Fitting a nanobody to a Eubacterium Hpt domain

A binder for this site has to cover oily and aromatic side chains while accommodating the charged and polar groups among them, which are costly to strip of water. The target is a largely helical Hpt domain from Eubacterium, and the binder is a nanobody. None of these designs has been made or tested, so every structure and binding effect is a prediction.

Target sequence: MDSRYGMLKDVGIDIIELTDNMGFDDKMIEYVFKAFLKDENFEKLCKSIECKDYETAFFAAHTLKGVLSNLAIKNLQLICSDIVEKLRHKDYDNIDCEFKEFCNMYNEIRDTIMEVYDE

Starting binder: QVQLQESGGGLVQAGGSLRLSCAASGSISSIDYAGWYRQAPGKEREFVAGIYEGEPDDYADSVKGRFTISRDNAKNTVYLQMNSLKPEDTAVYYCAVLVEMVTEGGGTTIGVGLYWGQGTQVTVSS

The two are predicted to dock like this:
Amino acid sequence: MDSRYGMLKDVGIDIIELTDNMGFDDKMIEYVFKAFLKDENFEKLCKSIECKDYETAFFAAHTLKGVLSNLAIKNLQLICSDIVEKLRHKDYDNIDCEFKEFCNMYNEIRDTIMEVYDE
Amino acid sequence: QVQLQESGGGLVQAGGSLRLSCAASGSISSIDYAGWYRQAPGKEREFVAGIYEGEPDDYADSVKGRFTISRDNAKNTVYLQMNSLKPEDTAVYYCAVLVEMVTEGGGTTIGVGLYWGQGTQVTVSS
């Protein structure tokens, strides 16, 4: 087993789902997680929430939910999905606590991916 | 969402040729990887050929010199030209793609999704 996968599993990335169910090989996994580091939807989401631009926030969160699903980042995907539904139903006053939790987890996952694949 | 449709399979005599096609449809910004895989009865799925953006084409040793992978980005279609076919090449052939998608908001996502086709049967008789 690649020692890098241990670090990714520790932050909630389901490597077994990627390899056994989705059919990713090691080169595909490296490629998609390096691409994840360049994704701009998290920054768009943060800025749009700050500016109370909830239409933009919805599209950024919805896109990010898909990205997290495709990369089997299941813990973060669950929180992202809840944020998407609050935005869809215009429940804007109840987002802040979950969004702070989401940001903390996102940053931990991003930092781990950088450590694993930053050369 | 993305859907893949394989075609071009069938029954062919040993020494013959087939060309497989895999057409991707949906809101796709780009195809970053396209590959062909195959699975014979009772065996594990195996890699046949692949193209990463900006990389040389890659082939399994068992097909080098006989098979050629190519793609037409304007049509979002991947091809596998299979020449000098042998009975050992008998399998269900699957295409797989890693894509970047166009979002509902009209932007492009950097995130990628892996999609698999339903498969097309290739049977090589002696």
């Amino acid at each position: 087993m690649d020692s890098r996968y241990g670090m990714l599993k520790d932050v909630g990335i389901d490597i077994i789902e990627l390899t056994d169910n989705m059919g990713f090989d090691d080169k595909m996994i490296e490629y998609v997680f390096k691409a994840f580091l360049k994704d701009e939807n998290f920054e768009k989401l943060c800025k749009s929430i700050e500016c109370k631009d909830y239409e933009t926030a919805f599209f950024a969160a919805h896109t990010l939910k898909g990205v997290l699903s495709n990369l089997a980042i299941k813990n973060l995907q669950l929180i992202c999905s809840d944020i998407v539904e609050k935005l869809r139903h215009k429940d804007y006053d109840n987002i802040d606590c979950e969004f702070k939790e989401f940001c903390n987890m996102y940053n931990e996952i991003r930092d781990t991916i950088m450590e694993v694949y930053d050369e | 969402q993305v859907q893949l449709q394989e075609s071009g399979g069938g029954l062919v005599q040993a020494g013959g040729s087939l060309r497989l096609s895999c057409a991707a449809s949906g809101s796709i910004s780009s195809i970053d990887y396209a590959g062909w895989y195959r699975q014979a009865p009772g065996k594990e799925r195996e890699f046949v050929a692949g193209i990463y953006e900006g990389e040389p084409d890659d082939y399994a040793d068992s097909v080098k010199g006989r098979f050629t992978i190519s793609r037409d980005n304007a049509k979002n279609t991947v091809y596998l030209q299979m020449n000098s076919l042998k009975p050992e090449d008998t399998a269900v052939y699957y295409c797989a793609v890693l894509v970047e998608m166009v979002t509902e908001g009209g932007g492009t996502t950097i995130g990628v999704g892996l999609y698999w086709g339903q498969g097309t049967q290739v049977t090589v008789s002696s």

Numbering is sequential along each chain and follows no antibody scheme. Each round makes swaps in the parent, the best binder so far, whose binding loops are CDR1, CDR2 and CDR3.

1. In CDR3, E104 rests on target F59 and T109 grazes target N41 and T63. Does E104I+T109F increase binding, decrease it or leave it unchanged? Predicted binding decreases sharply, and the parent stays. No reliable pose emerges, and neither swap can be blamed alone.

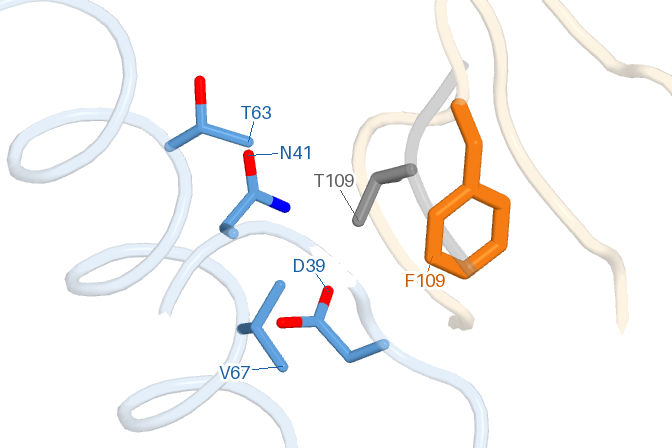
T109F beside target D39, N41, T63 and V67, with the old side chain gray, the new one orange and target residues blue. Throughout, dashed lines are the polar contacts of just the one model drawn; the text counts only contacts that most of the models share.

2. D32 in CDR1 lies against target Y31 and hydrogen-bonds to it. In what direction, if any, does D32Y move binding? Downward, by prediction, so the swap is dropped. The variant cannot be placed with confidence, but a bulky ring may disrupt that polar contact.

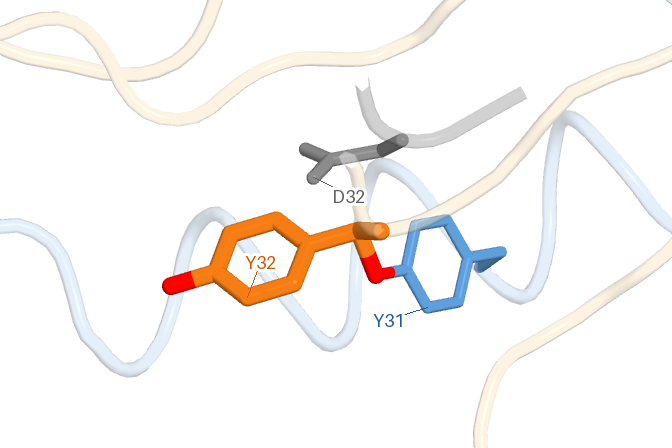
D32Y beside target Y31.

3. With binder D32 still bonded to target Y31, and T109 near target N41 and T63, does D32N+T109R affect binding? It seems to: modelled binding weakens, and the parent stays. The pair removes a negative charge and adds a positive one, but the pose is too uncertain to explain the loss.

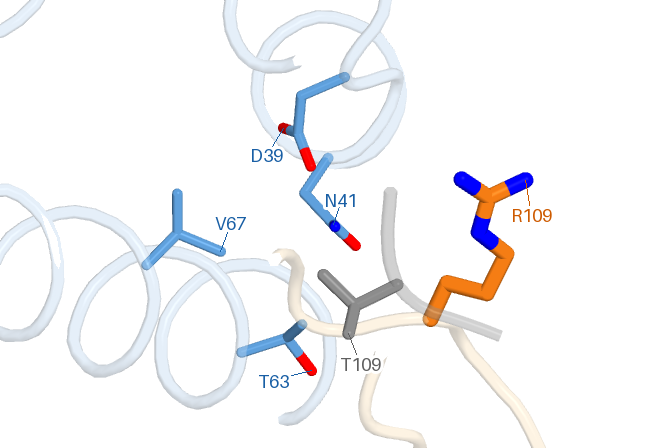
T109R beside target D39, N41, T63 and V67.

4. G105 in CDR3 makes no steady contact. How would a binder differing only by G105W compare? Its expected affinity is lower, and it is set aside. No dependable pose results; the loop may need glycine's flexibility or lack room for tryptophan.

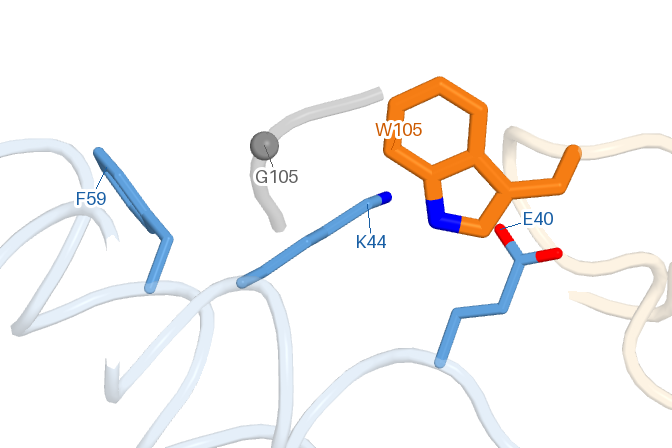
G105W with target E40, K44 and F59.

5. I110 in CDR3 only brushes target D39. Is binding increased, decreased or unchanged by I110K? It is predicted to increase, making this the parent. The binder shifts, and K110 forms hydrogen bonds with target E40, one of them backbone to backbone. Binder Y33 gains target Y31 and binder Y37 gains target F24, while binder L98 and V112 lose some packing. The benefit may come from this reseating, perhaps encouraged by lysine beside an acidic patch, though no salt bridge appears.

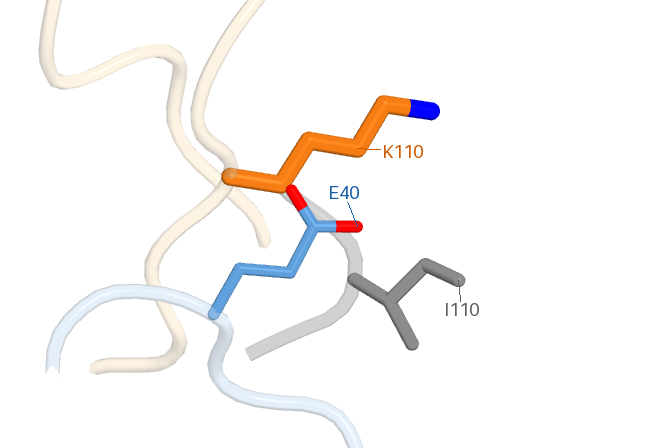
I110K beside target E40.

6. In CDR3, T103 leans on target F59 and T63, and G111 skims target D39 and N41. Which way, if any, does T103Q+G111K move binding? Predicted binding stays about level, and the parent is kept. Q103 retains target F59 and hydrogen-bonds to target N41, while K111 meets target T63. Losses elsewhere, including binder Y52's contact with target M28, may offset these gains.

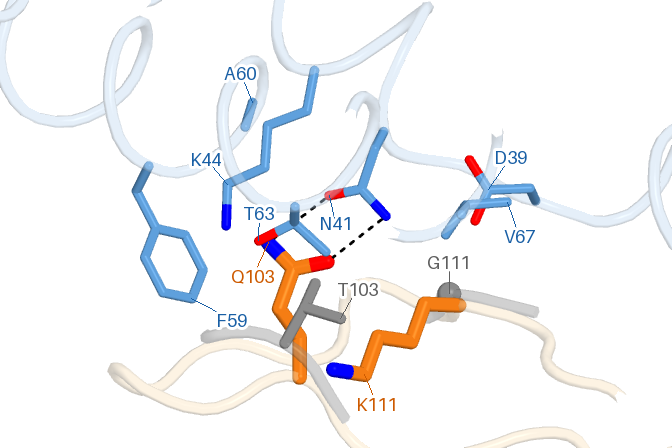
T103Q+G111K with target D39, N41, F59 and T63.

7. Y33 in CDR1 and Y52 in CDR2 both touch target M28 and Y31, and Y52 also reaches target K27. Does Y33V+Y52W affect binding? Apparently so: computed binding improves, and both swaps carry forward. The new side chains keep the same partners, while hydrogen bonds appear from binder Y37 to target D25 and from binder E53 and E55 to target Y31. Shrinking one residue and enlarging the other may let their neighbours settle better.

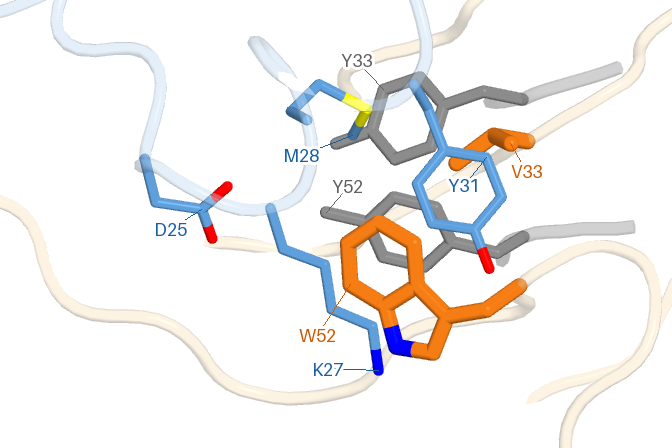
Y33V+Y52W with target D25, K27, M28 and Y31.

8. V112 in CDR3 sits against target A35. How would affinity compare with V112L as the only change? Predicted affinity is comparable, so valine stays. Leucine reaches target V67 and makes a backbone hydrogen bond with target N70, but binder E53 and L98 lose contacts with target Y31. This looks like an even trade.

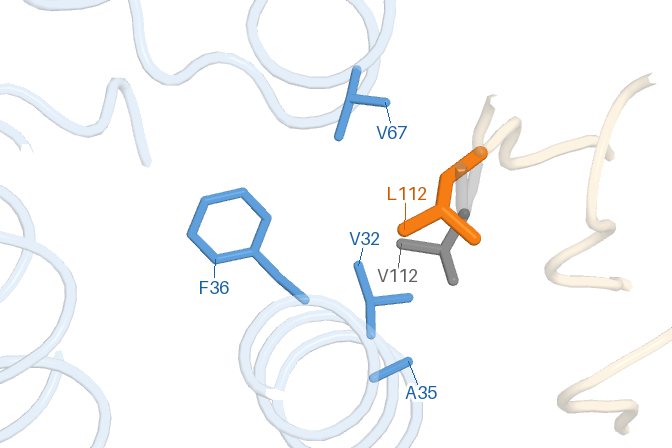
V112L with target V32, A35, F36 and V67.

9. G106 in CDR3 lies just within reach of target K44, T56 and F59. Does G106Y raise binding, lower it or leave it alone? It raises predicted binding and joins the parent. Tyrosine covers target E55, T56 and F59 and hydrogen-bonds to that glutamate, probably using a surface that glycine leaves bare.

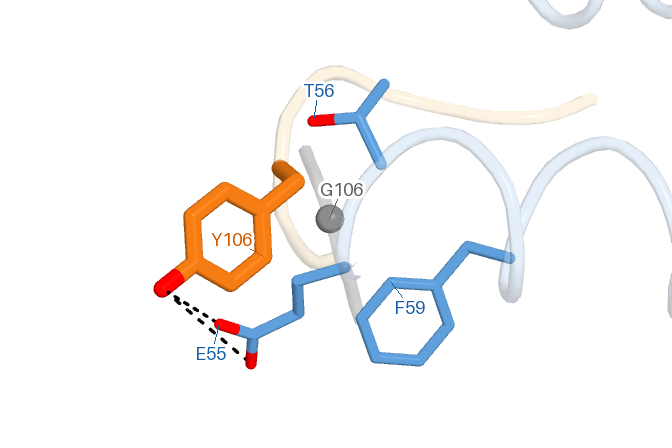
G106Y with target E55, T56 and F59.

10. The binder's own E55, in CDR2, forms a salt bridge with target K27 and a hydrogen bond with target Y31; G113 in CDR3 grazes target V32 and N70. Where does E55D+G113S move binding, if anywhere? Steeply downward in the model, and the pair is dropped. D55 keeps the hydrogen bond but loses the salt bridge, and S113 bonds to target N70. Either the shorter acid or the loss of glycine could be responsible.

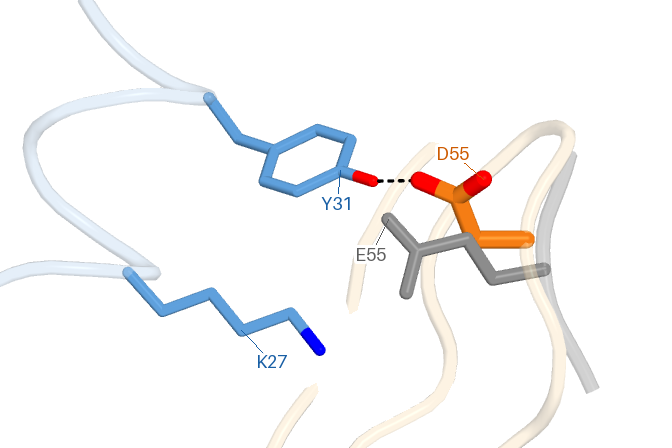
Binder E55D with target K27 and Y31.

11. In CDR3, G107 brushes target K44, while T109 touches and hydrogen-bonds to target T63. Does G107Y+T109E affect binding? It seems to: predicted binding weakens greatly, and the parent stays. Y107 settles on target E55, T56 and F59, and binder Y106 loses the first two. E109 keeps its bond and meets target F59. The tyrosines may compete, or a charge may be unwelcome against that ring.

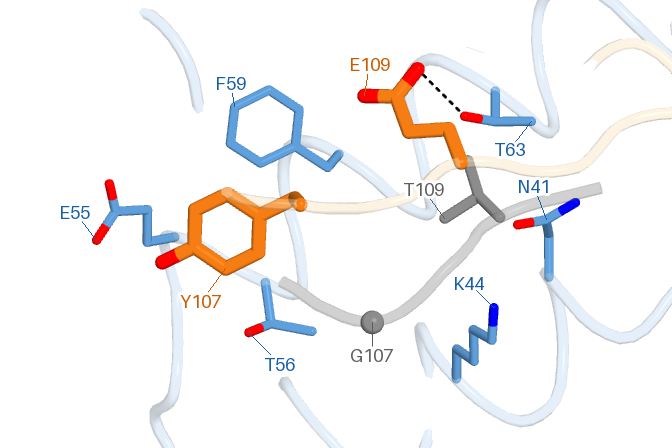
G107Y+T109E with target E55, T56, F59 and T63.

12. A34 in CDR1 scarcely reaches target M28, and G113 skims target V32 and N70. How would an A34R+G113Y version compare? Its computed affinity is far lower, so it is discarded. Large side chains may crowd these positions, but there is no trustworthy pose to confirm it.

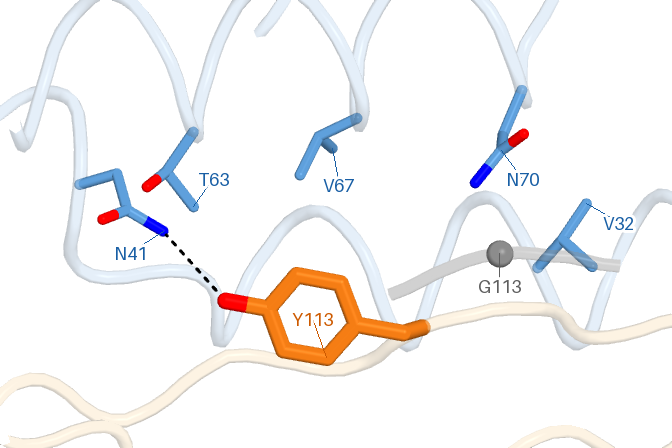
G113Y with target V32, N41, T63, V67 and N70.

13. Binder W52 covers target K27, M28 and Y31, and T109 bonds to target T63. Is binding increased, decreased or unchanged by W52T+T109Y? Increased, the model predicts, and both swaps enter the parent. T52 keeps only target Y31, and binder E55 loses its salt bridge, but Y109 spreads across target K44, T56, F59, A60 and T63. That coverage may outweigh the losses, although neither swap is isolated. A ring here is no guarantee, since T109F fares poorly alongside E104I in the starting binder.

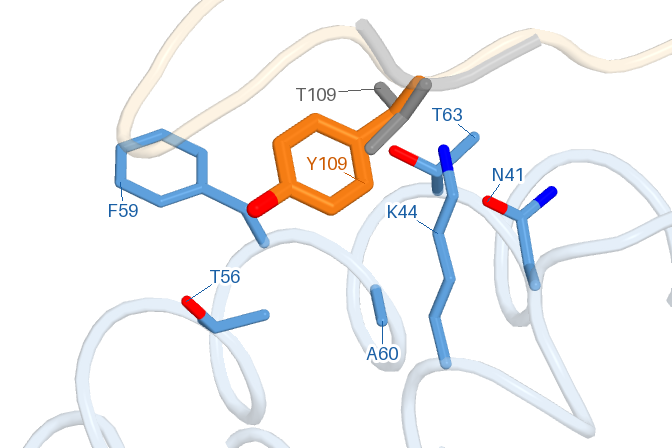
T109Y with target K44, T56, F59, A60 and T63.

14. Binder G111 lightly touches target D39, N41, T63 and V67. In what direction, if any, does G111F move binding? Far downward, by prediction, so glycine stays. The ring lies on target T63 and V67, but binder L114 loses its backbone hydrogen bond with target N70. A rigid ring may displace the loop in a way that round 6's flexible lysine does not.

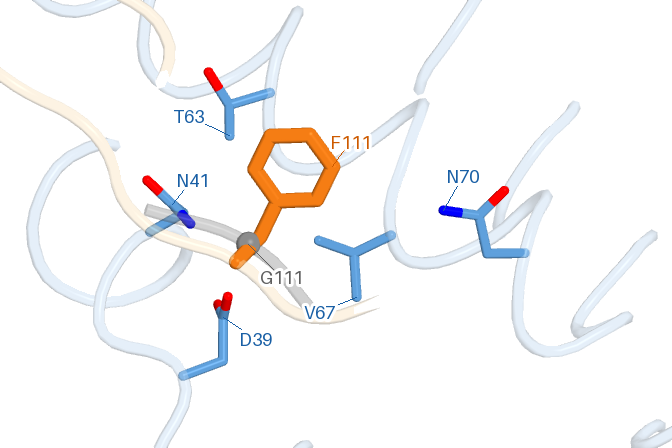
G111F with target D39, N41, T63, V67 and N70.

15. Binder E55 hydrogen-bonds to target Y31, and Y115 in CDR3 grazes target F24 and N70. Does E55I+Y115F affect binding? It appears to: modelled binding weakens severely, and the parent stands. Both swaps remove polar groups, but without a credible pose the cause stays open.

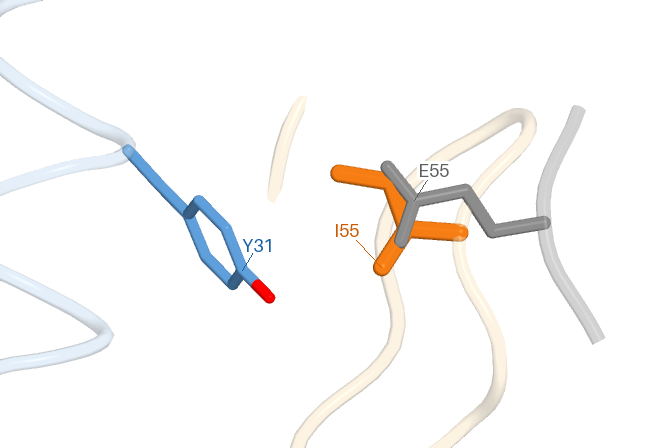
Binder E55I beside target Y31.

16. Binder G111 skims target D39, N41, T63 and V67, and V112 rests on target A35. How would affinity compare after G111S+V112D? Expected affinity is lower, and the pair is dropped. Both positions keep their partners, while binder Y109 loses target T56. Placing a carboxylate against nonpolar alanine is a plausible cost, though serine may contribute.

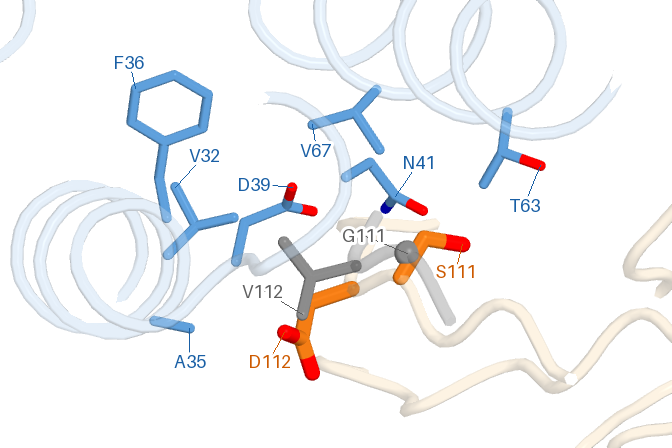
G111S+V112D with target A35, D39, N41, T63 and V67.

17. Binder Y115 has only glancing contact with target F24 and N70. Does Y115Q increase binding, decrease it or leave it unchanged? Predicted binding decreases sharply, so tyrosine stays. The pose becomes uncertain, and such slight contacts do not explain the loss. The ring may support the binder's own loop.

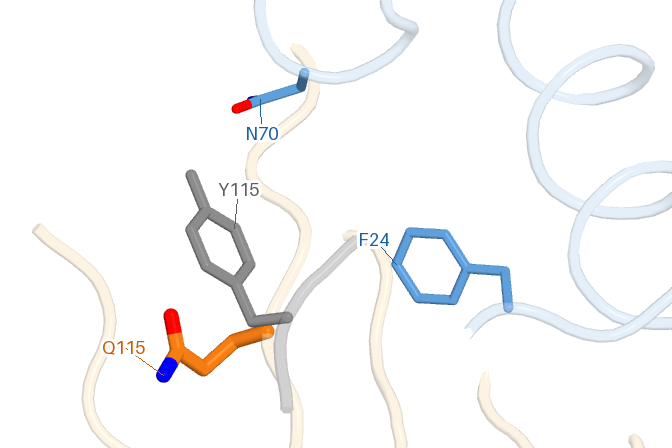
Y115Q with target F24 and N70.

18. Binder Y106 now lies on target E55 and F59 without its earlier hydrogen bond. Which way, if any, does Y106V move binding? Computed binding roughly stays put, and the parent is kept. Valine holds both contacts, though binder Y109 loses target T56. Covering this patch seems to matter more than having a ring or hydroxyl.

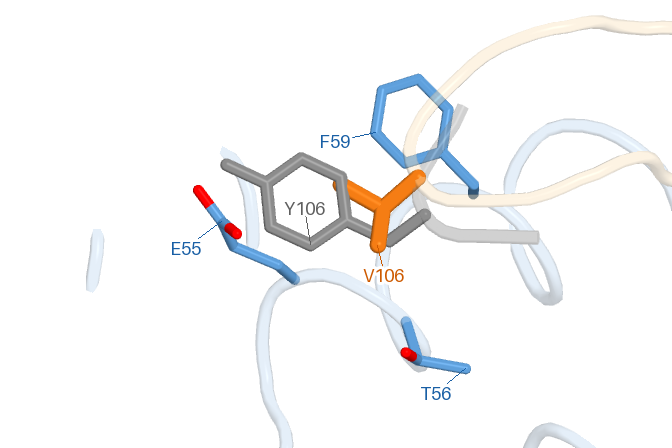
Y106V with target E55, T56 and F59.

The best design is the parent from round 13. It carries Y33V+Y52T+G106Y+T109Y+I110K relative to the starting binder and is predicted to bind far better.

Final binder: QVQLQESGGGLVQAGGSLRLSCAASGSISSIDVAGWYRQAPGKEREFVAGITEGEPDDYADSVKGRFTISRDNAKNTVYLQMNSLKPEDTAVYYCAVLVEMVTEGYGTYKGVGLYWGQGTQVTVSS

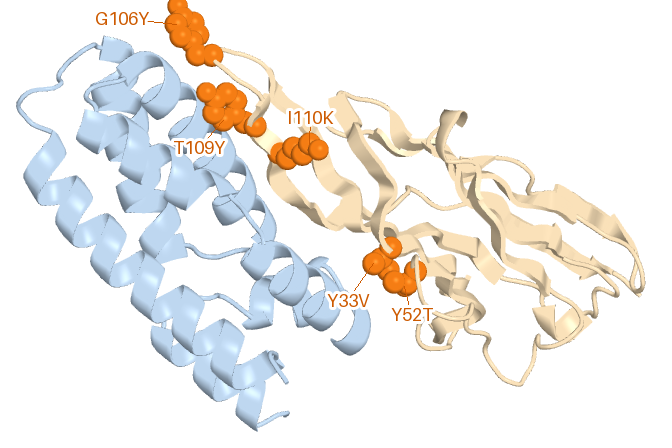
The whole final complex, with the target pale blue, the binder pale orange and side chains that differ from the start as orange spheres.

The predictions favor a CDR3 that covers the surface around target F59, with tyrosine or valine at binder 106 and tyrosine at 109, the latter tried only together with T52. They also favor lysine at 110, with backbone hydrogen bonds joining binder T108 to target K44 and K110 to target N41. Binder 112 suits a nonpolar side chain, either valine or leucine.

Across the rest of the site, binder V33, T52 and L98 gather around target Y31, which also hydrogen-bonds to binder E55. Binder L114 covers target F24 and V32, framework Y37 bonds to target D25, and framework W116 holds target M22, G23 and F24. Binder Y37, L98, L114 and W116 are never swapped, so their roles rest on modelled contacts alone.

The predictions argue against large rings at binder 32, 105 and 111, and against glutamine in place of Y115. Paired swaps suggest, less firmly, keeping binder E55, A34, G107 and G113 and avoiding acids at 109 and 112.